Changes to a minibinder against a DapH/DapD/GlmU-related protein

The target is a DapH/DapD/GlmU-related protein from Tetragenococcus halophilus.

Target sequence: MELTELLSRFAEDQVIYPNTEVHHAMTKVSNEARRLSMKLNTGVYTDEQIKEQVSQITGQNLDDGFSLFLPFTSDFGKNTKIGKNVFINSGCRFQDQGGITIGNQCLLGHNVVLATINHDYHPEKRGIMHLRPIVLKEKTWIGSNSTILPGVTVGENSVVAAGSVVTKDVPANTIVGGNPAKFLSNLADKIEE

Starting binder sequence: MLTMPESFLDYYKDYPKEELIEVALRQIKMPEELAEMNPKLKDSYERAAKKYKEVLEIVKARN

Predicted complex (target, then binder):
């Protein structure tokens, strides 16, 4: 199965059953992404070399303003889209089979987890994967040690406080935090000092 | 083996009707935005949005 067809199946069907052609095709891409991530995280590289390897993992040409500190992992690689002037701090982990879109000028703190897969809650159906994309709109700031759950959009300019678990969409121009993350304030209240 | 919409309805079968309507409405908006942001997958995301609209109608029709 060609990558374009596989991505179309992920986007449209948003469910993967075990022992199917889609599952096997996903596993092949994921194994390559894992291999490339291991190579990336066991070497010593310049910033440009890191960008080149992340470009290979994601299958896109990353812009000159992109910066990422290692370690970094992607469970699939080829379903992540990164905008211009994005910064990703060390320890970030993308489970990106369900699709990750990161807008321009986003800042991700240390150890941010973006998860796009839920397993079925039924113990005997646990092999079924439910895919939901994540969207980080432009100029969002995801605080260190936060987890963004499947299907979440973080609206533009918003801040997720460190140590949060984001289970629902975050409106634009807000600050949220906690587990589960809840509204803390409007961004305007923090920038009019 | 189920596909959308059936897989969604099965996964959320224990959710109250009102919560399921809210989930379905949010899941329509995301694919519509992604269709604009990802031209290569535009048609796939538009089909996903259509499937969530079908889910919404099924849920609304429940007693």
């Amino acid at each position: 199965m060609e990558l374009t067809e596989l991505l179309s199946r992920f986007a449209e069907d948003q469910v993967i059953y075990p022992n199917t052609e889609v599952h096997h095709a996903m596993t092949k891409v994921s194994n390559e992404a894992r291999r490339l991530s291991m190579k990336l995280n066991t070497g010593v590289y310049t910033d440009e070399q890191i960008k080149e390897q992340v470009s290979q993992i994601t299958g896109q040409n990353l812009d000159d303003g992109f910066s990422l500190f290692l370690p970094f992992t992607s469970d699939f690689g080829k379903n992540t889209k990164i905008g211009k002037n994005v910064f990703i701090n060390s320890g970030c982990r993308f489970q990106d089979q369900g699709g990750i879109t990161i807008g321009n000028q986003c800042l991700l703190g240390h150890n941010v987890v973006l998860a796009t897969i839920n397993h079925d809650y039924h113990p005997e159906k646990r092999g079924i994967m439910h895919l939901r994309p994540i969207v980080l709109k432009e100029k969002t700031w995801i605080g260190s040690n936060s987890t963004i759950l499947p299907g979440v959009t973080v609206g533009e300019n918003s801040v997720v406080a460190a140590g949060s678990v984001v289970t629902k969409d975050v409106p634009a121009n807000t600050i949220v935090g906690g587990n589960p993350a809840k509204f803390l304030s409007n961004l305007a209240d923090k920038i009019e000092e | 083996m189920l596909t959308m919409p059936e897989s969604f309805l099965d996964y959320y079968k224990d959710y109250p009707k009102e919560e399921l309507i809210e989930v379905a409405l949010r899941q329509i908006k995301m694919p519509e935005e992604l269709a604009e942001m990802n031209p290569k997958l535009k048609d796939s995301y538009e089909r996903a949005a259509k499937k969530y609209k079908e889910v919404l109608e099924i849920v609304k029709a429940r007693n």

All structures here are computer models, and their effects on binding are predicted rather than measured.

Design 1. The starting binder, the first reference, takes tyrosine in place of Arg26 and histidine in place of Arg47. Arg26 grazes target Asp169, while Arg47 forms a salt bridge with target Glu12. Against the target, this variant is predicted to perform far worse than the reference. No reliable bound structure emerges. Both changes remove positive charge near an acidic residue, so either could be responsible.

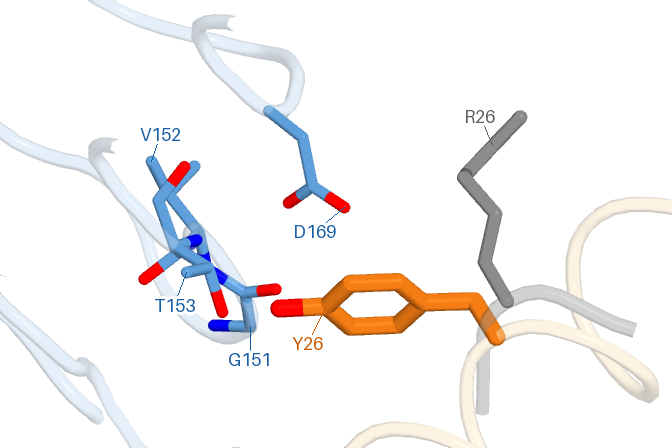
Tyrosine (orange) in place of binder Arg26 (gray), overlaid on the reference pose, with target Gly151, Val152, Thr153 and Asp169 in blue. These views use one predicted model apiece and draw its polar contacts as dashes; the text goes by what most predictions agree on, which may be fewer bonds.

Design 2. Glutamate goes in place of Asp10, a first-helix residue that pairs with target Lys125. With it, the target is predicted to be engaged about as well as by the reference. The longer acid keeps the salt bridge, which probably explains the tie, and binder Lys13 no longer sits near the like-charged Lys125. The change is not kept.

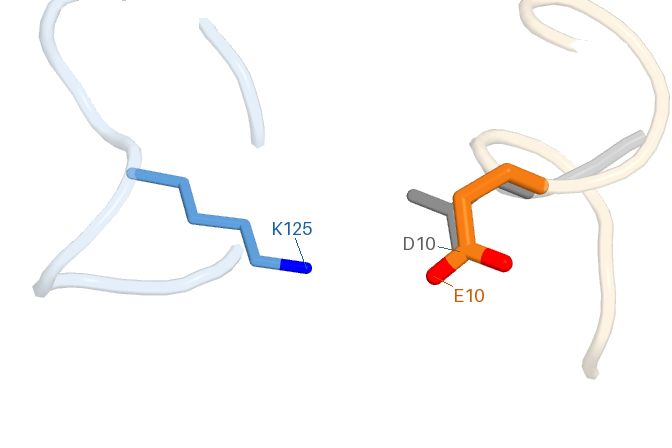
Glutamate in place of binder Asp10, with target Lys125.

Design 3. This design has alanine in place of Ser7, which rests on target Val15, and leucine in place of Glu46, a third-helix residue with no lasting target contact. The pair is classed as affinity-enhancing in the prediction. Ala7 still meets Val15, Leu46 stays off the target, and binder Met4 gains contact with target Asp13. A methyl group may suit valine better than a hydroxyl does, and both new residues favor helices, but their shares cannot be separated. This becomes the reference.

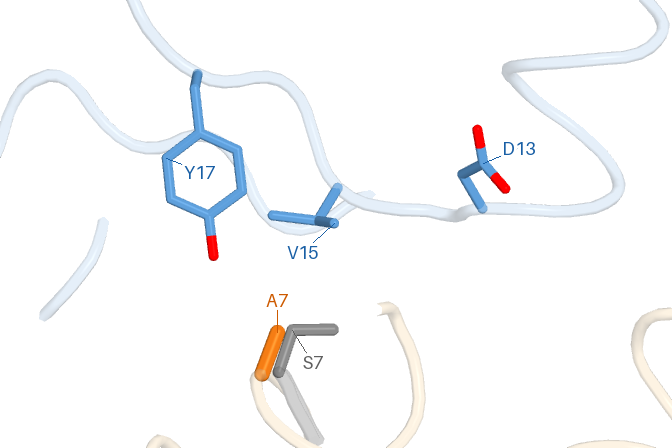
Alanine in place of binder Ser7, with target Asp13, Val15 and Tyr17.

Design 4. The changes are proline in place of Ala7, glutamine in place of Ser44 and asparagine in place of Lys51. On the target, the old residues respectively touch Val15, hydrogen-bond to Ser8, and pair with Glu12 and Asp13. Predicted binding deteriorates sharply. The model finds no dependable placement. Proline could distort the first helix, glutamine could crowd Ser8, and asparagine lacks the charge for salt bridges. All three are dropped.

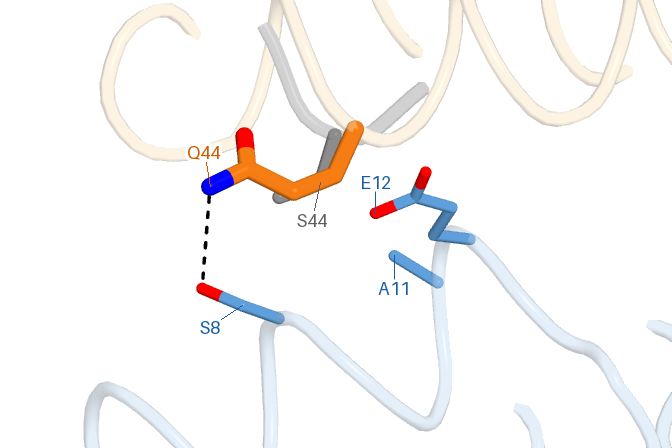
Glutamine in place of binder Ser44, with target Ser8, Ala11 and Glu12.

Design 5. The only change is tyrosine in place of Arg26, on the second helix at the edge of target Asp169. When introduced into this binder, it is predicted to impair binding severely. The bound arrangement becomes uncertain, and this change could by itself account for design 1. Arginine's light contact understates its role: its charge may matter near Asp169, or a rigid ring may not fit here.

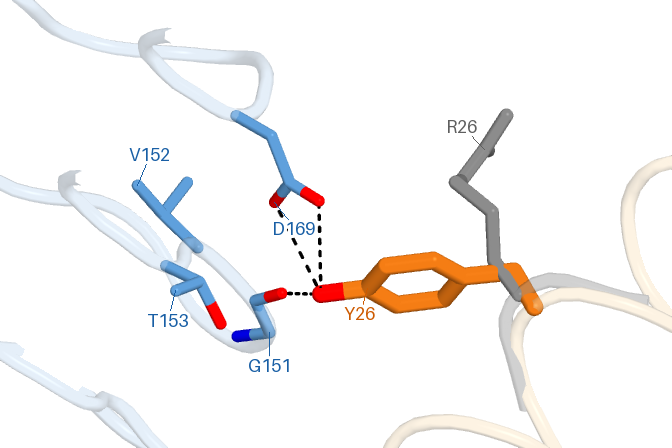
Tyrosine in place of binder Arg26, with target Gly151, Val152, Thr153 and Asp169.

Design 6. The second helix takes aspartate in place of Glu33 and glutamate in place of both Leu34 and Met37. Glu33 skims target Lys137 and Thr153, Leu34 lies on target Pro133 and Val135, and Met37 shares Val135. The variant is predicted to bind far worse. No trustworthy complex forms in the model. Setting charges against a nonpolar patch is the likely cost, though no change is isolated.

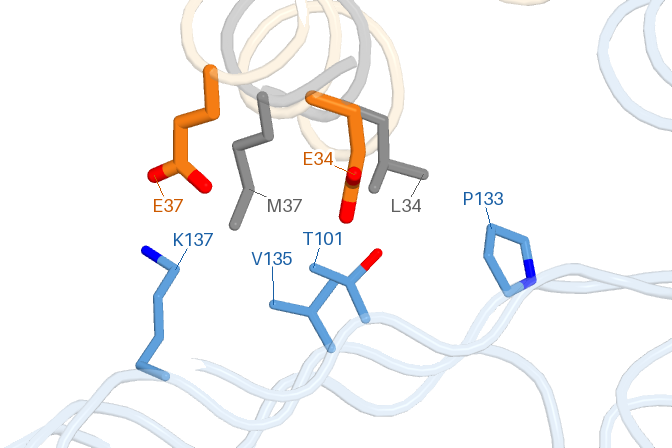
Glutamates in place of binder Leu34 and Met37, overlaid on the reference pose, with target Thr101, Pro133, Val135 and Lys137.

Design 7. Valine goes in place of Leu34, which covers target Pro133 and Val135, and lysine in place of Arg47, a partner of target Glu12. Against the target, predicted performance is on par with the reference. Val34 only brushes target Thr101, and Lys47 touches Glu12 without a salt bridge. Binder Tyr11 and Tyr15 gain hydrogen bonds to the target's His119 backbone and Tyr121, while binder Tyr52 loses one to target Arg132. Such shifts may cancel out. Neither change is kept.

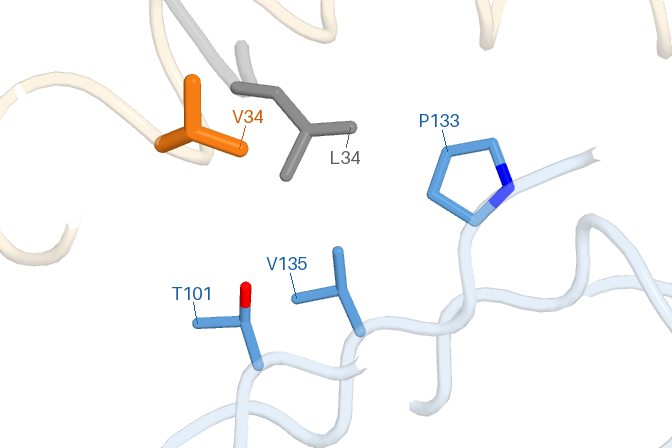
Valine in place of binder Leu34, with target Thr101, Pro133 and Val135.

Design 8. This design puts methionine in place of Ala7, against target Val15, and glutamate in place of Asn38, a loop residue touching target Lys81. With both present, the target is predicted to be engaged far worse than by the reference. Its docking is unresolved. An acid might be expected to suit Lys81, so crowding by methionine is plausible but unproven.

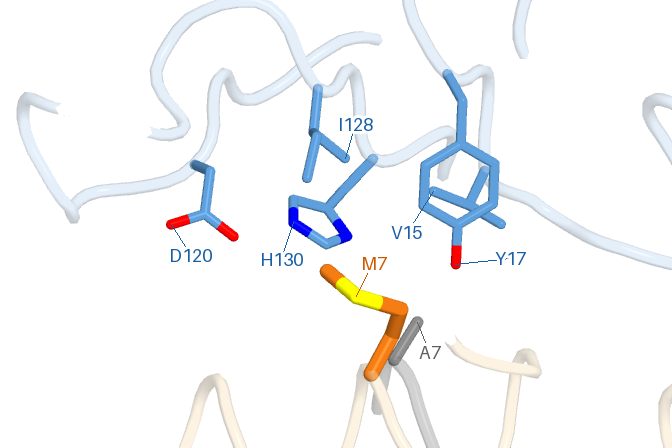
Methionine in place of binder Ala7, with target Val15, Tyr17, Asp120, Ile128 and His130.

Design 9. Serine goes in place of Pro31, a second-helix residue in faint contact with target Gln14. The prediction classes this change as strongly affinity-enhancing. Ser31 makes no persistent target contact, and binder Ala48 eases off target Glu12, so the contacts do not explain the gain. Removing proline's backbone constraint may let the helix seat better. This becomes the reference.

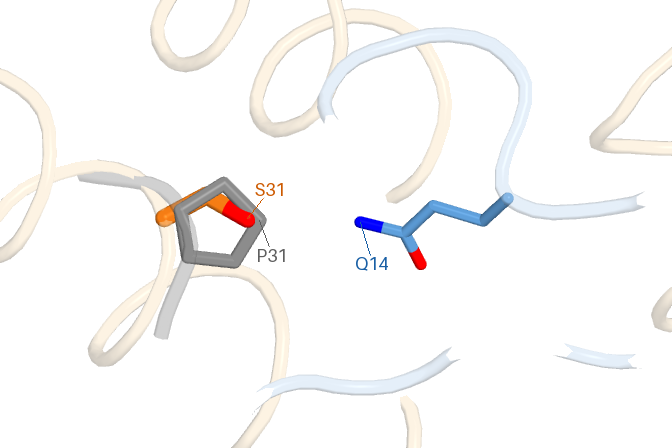
Serine in place of binder Pro31, with target Gln14.

Design 10. The changes are tyrosine in place of Phe8, tyrosine in place of Arg26 and alanine in place of Lys51. Phe8 grazes target Arg132, Arg26 now forms a salt bridge with target Asp169, and Lys51 pairs with target Glu12 and Asp13. Predicted binding deteriorates greatly. No convincing complex is obtained. Tyr26 may suffice to explain this, leaving the other two changes unjudged.

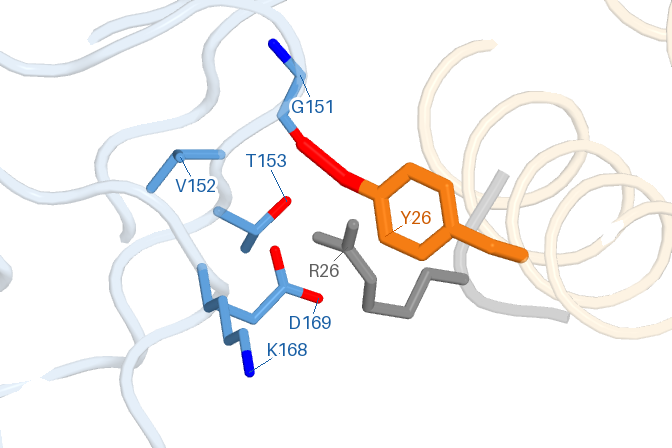
Tyrosine in place of binder Arg26, with target Gly151, Val152, Thr153, Lys168 and Asp169.

Design 11. The binder takes glutamate in place of Asp10, leucine in place of Lys40 and alanine in place of Ser44. Asp10 now lies near the like-charged target Asp120, Lys40 sits in a loop without a regular partner, and Ser44 hydrogen-bonds to target Ser8. Introduced together, they are predicted to improve binding. Glu10 lightly touches target Lys125, Leu40 packs against target Thr4, and Ala44 meets Ser8 without the hydrogen bond. Added nonpolar contact and reduced repulsion may both help, though neither is isolated. This becomes the reference.

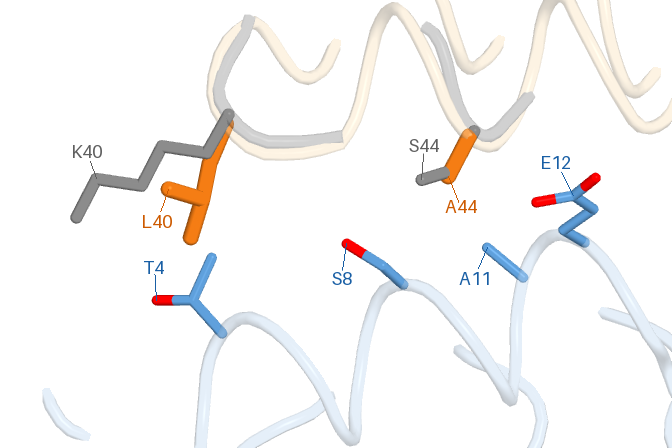
Alanine in place of binder Ser44 and leucine in place of Lys40, with target Thr4, Ser8, Ala11 and Glu12.

Design 12. Tyrosine goes in place of Leu41, a loop residue nestled against target Leu7 and Ser8. The variant is predicted to bind worse. Tyr41 keeps both contacts and reaches target Thr4, while binder Asn38 gains a hydrogen bond to target Lys81. The added contacts do not explain the decline; the ring may fit this helical surface less well than leucine. Leu41 stays.

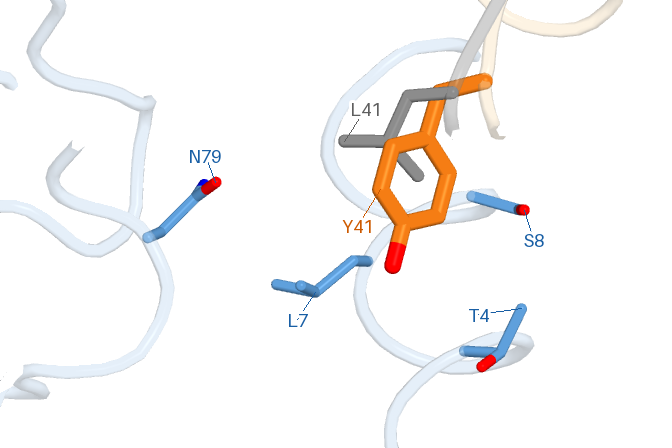
Tyrosine in place of binder Leu41, with target Thr4, Leu7, Ser8 and Asn79.

Design 13. The third helix takes serine in place of Ala44, which touches target Ser8, and leucine in place of Ala48, which skims target Ala11, Glu12 and Gln14. Against the target, predicted performance is worse than the reference. Ser44 hydrogen-bonds to Ser8 and Glu12, and Leu48 presses on Glu12 and Gln14. However, binder Met30, Lys51 and Tyr52 lose packing against target Thr153, Glu12 and Gln14, respectively. The added bulk may displace these neighbors. Both alanines stay.

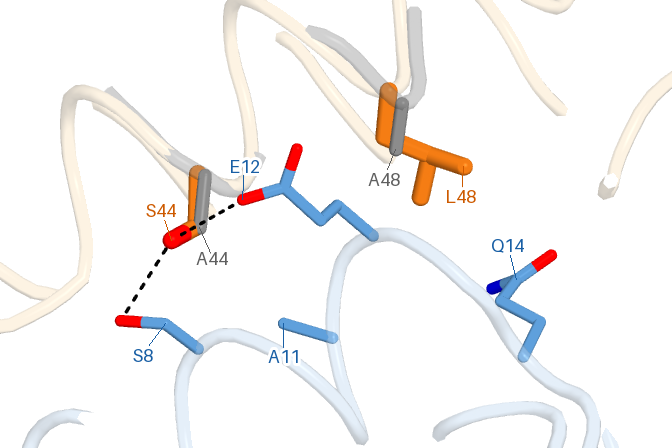
Serine in place of binder Ala44 and leucine in place of Ala48, with target Ser8, Ala11, Glu12 and Gln14.

Design 14. This design has tyrosine in place of Arg26, histidine in place of Arg47 and isoleucine in place of Ala48. The arginines pair with target Asp169 and Glu12, and Ala48 lies just off target Ala11, Glu12 and Gln14. With these changes, the target is predicted to be engaged far worse than by the reference. The binder's position cannot be established. Tyr26 is again a likely cause, masking the other effects.

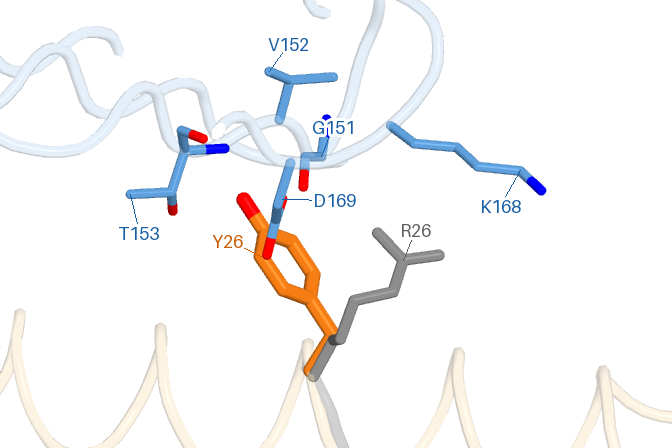
Tyrosine in place of binder Arg26, overlaid on the reference pose, with target Gly151, Val152, Thr153, Lys168 and Asp169.

Design 15. Valine goes in place of Tyr11, which lies against target Tyr121 and His130, and phenylalanine in place of Leu34, on target Pro133 and Val135. The pair is predicted to be strongly affinity-reducing. The modelled complex is too uncertain to read. Valine may fall short of the target's rings, or phenylalanine may overfill the leucine site. Neither is kept.

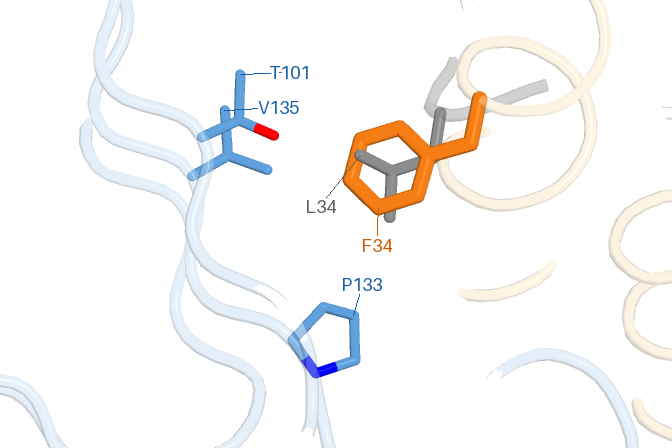
Phenylalanine in place of binder Leu34, with target Thr101, Pro133 and Val135.

Design 16. Alanine goes in place of Asn38, the loop residue against target Lys81. Predicted binding deteriorates. Ala38 has no stable target contact, although binder Met30 gains one with target Val135. Asparagine probably contributes by reaching Lys81 or shaping the loop, and it is retained.

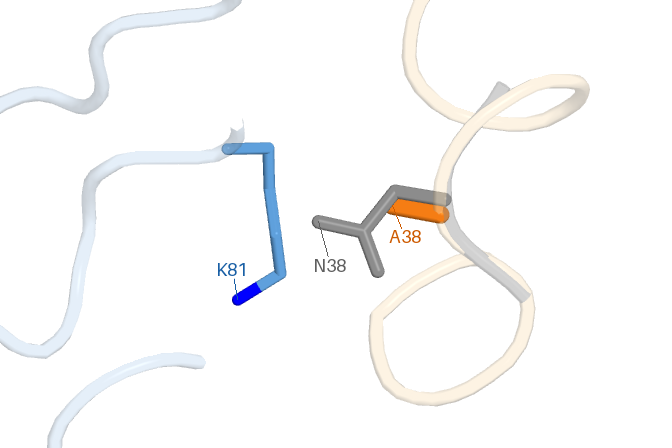
Alanine in place of binder Asn38, with target Lys81.

The best overall is design 11, predicted to bind far better than the start. It carries Ala7, Glu10, Ser31, Leu40, Ala44 and Leu46.

Final binder sequence: MLTMPEAFLEYYKDYPKEELIEVALRQIKMSEELAEMNPLLKDAYLRAAKKYKEVLEIVKARN

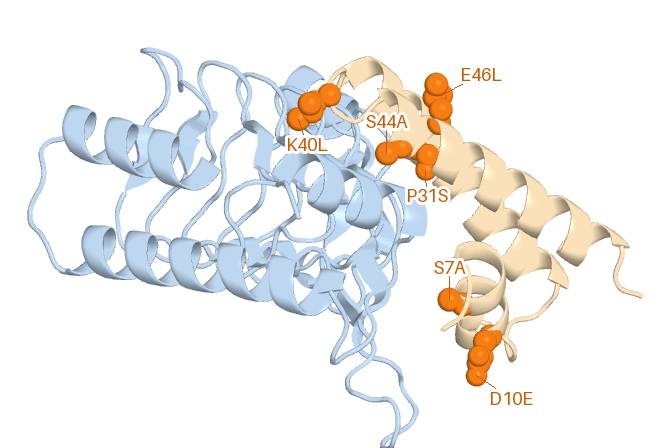
The final complex, with the target pale blue, the binder pale orange and side chains that differ from the start as orange spheres.

The predictions favor positive binder side chains facing the target's acids: Arg26 at Asp169, Arg47 at Glu12, and Lys51 at Glu12 and Asp13. They favor aliphatic packing, with binder Met30 and Leu34 over target Pro133 and its neighbors, and Leu40 and Leu41 on target Thr4, Leu7 and Ser8. The favored model also keeps binder Tyr11 against target Tyr121 and His130, Tyr52 hydrogen-bonded to target Gln14 and Arg132, and Asn38 beside target Lys81. Small residues appear to suit binder positions 7, 44 and 48, and serine is strongly preferred to proline at 31.

Single changes argue against tyrosine at binder position 26 or 41 and alanine at 38. Combined changes suggest, less firmly, avoiding acids at 34 and 37, bulk at 7 and 48, and the loss of the ring at 11. In these predictions, extra contacts alone do not make a better binder.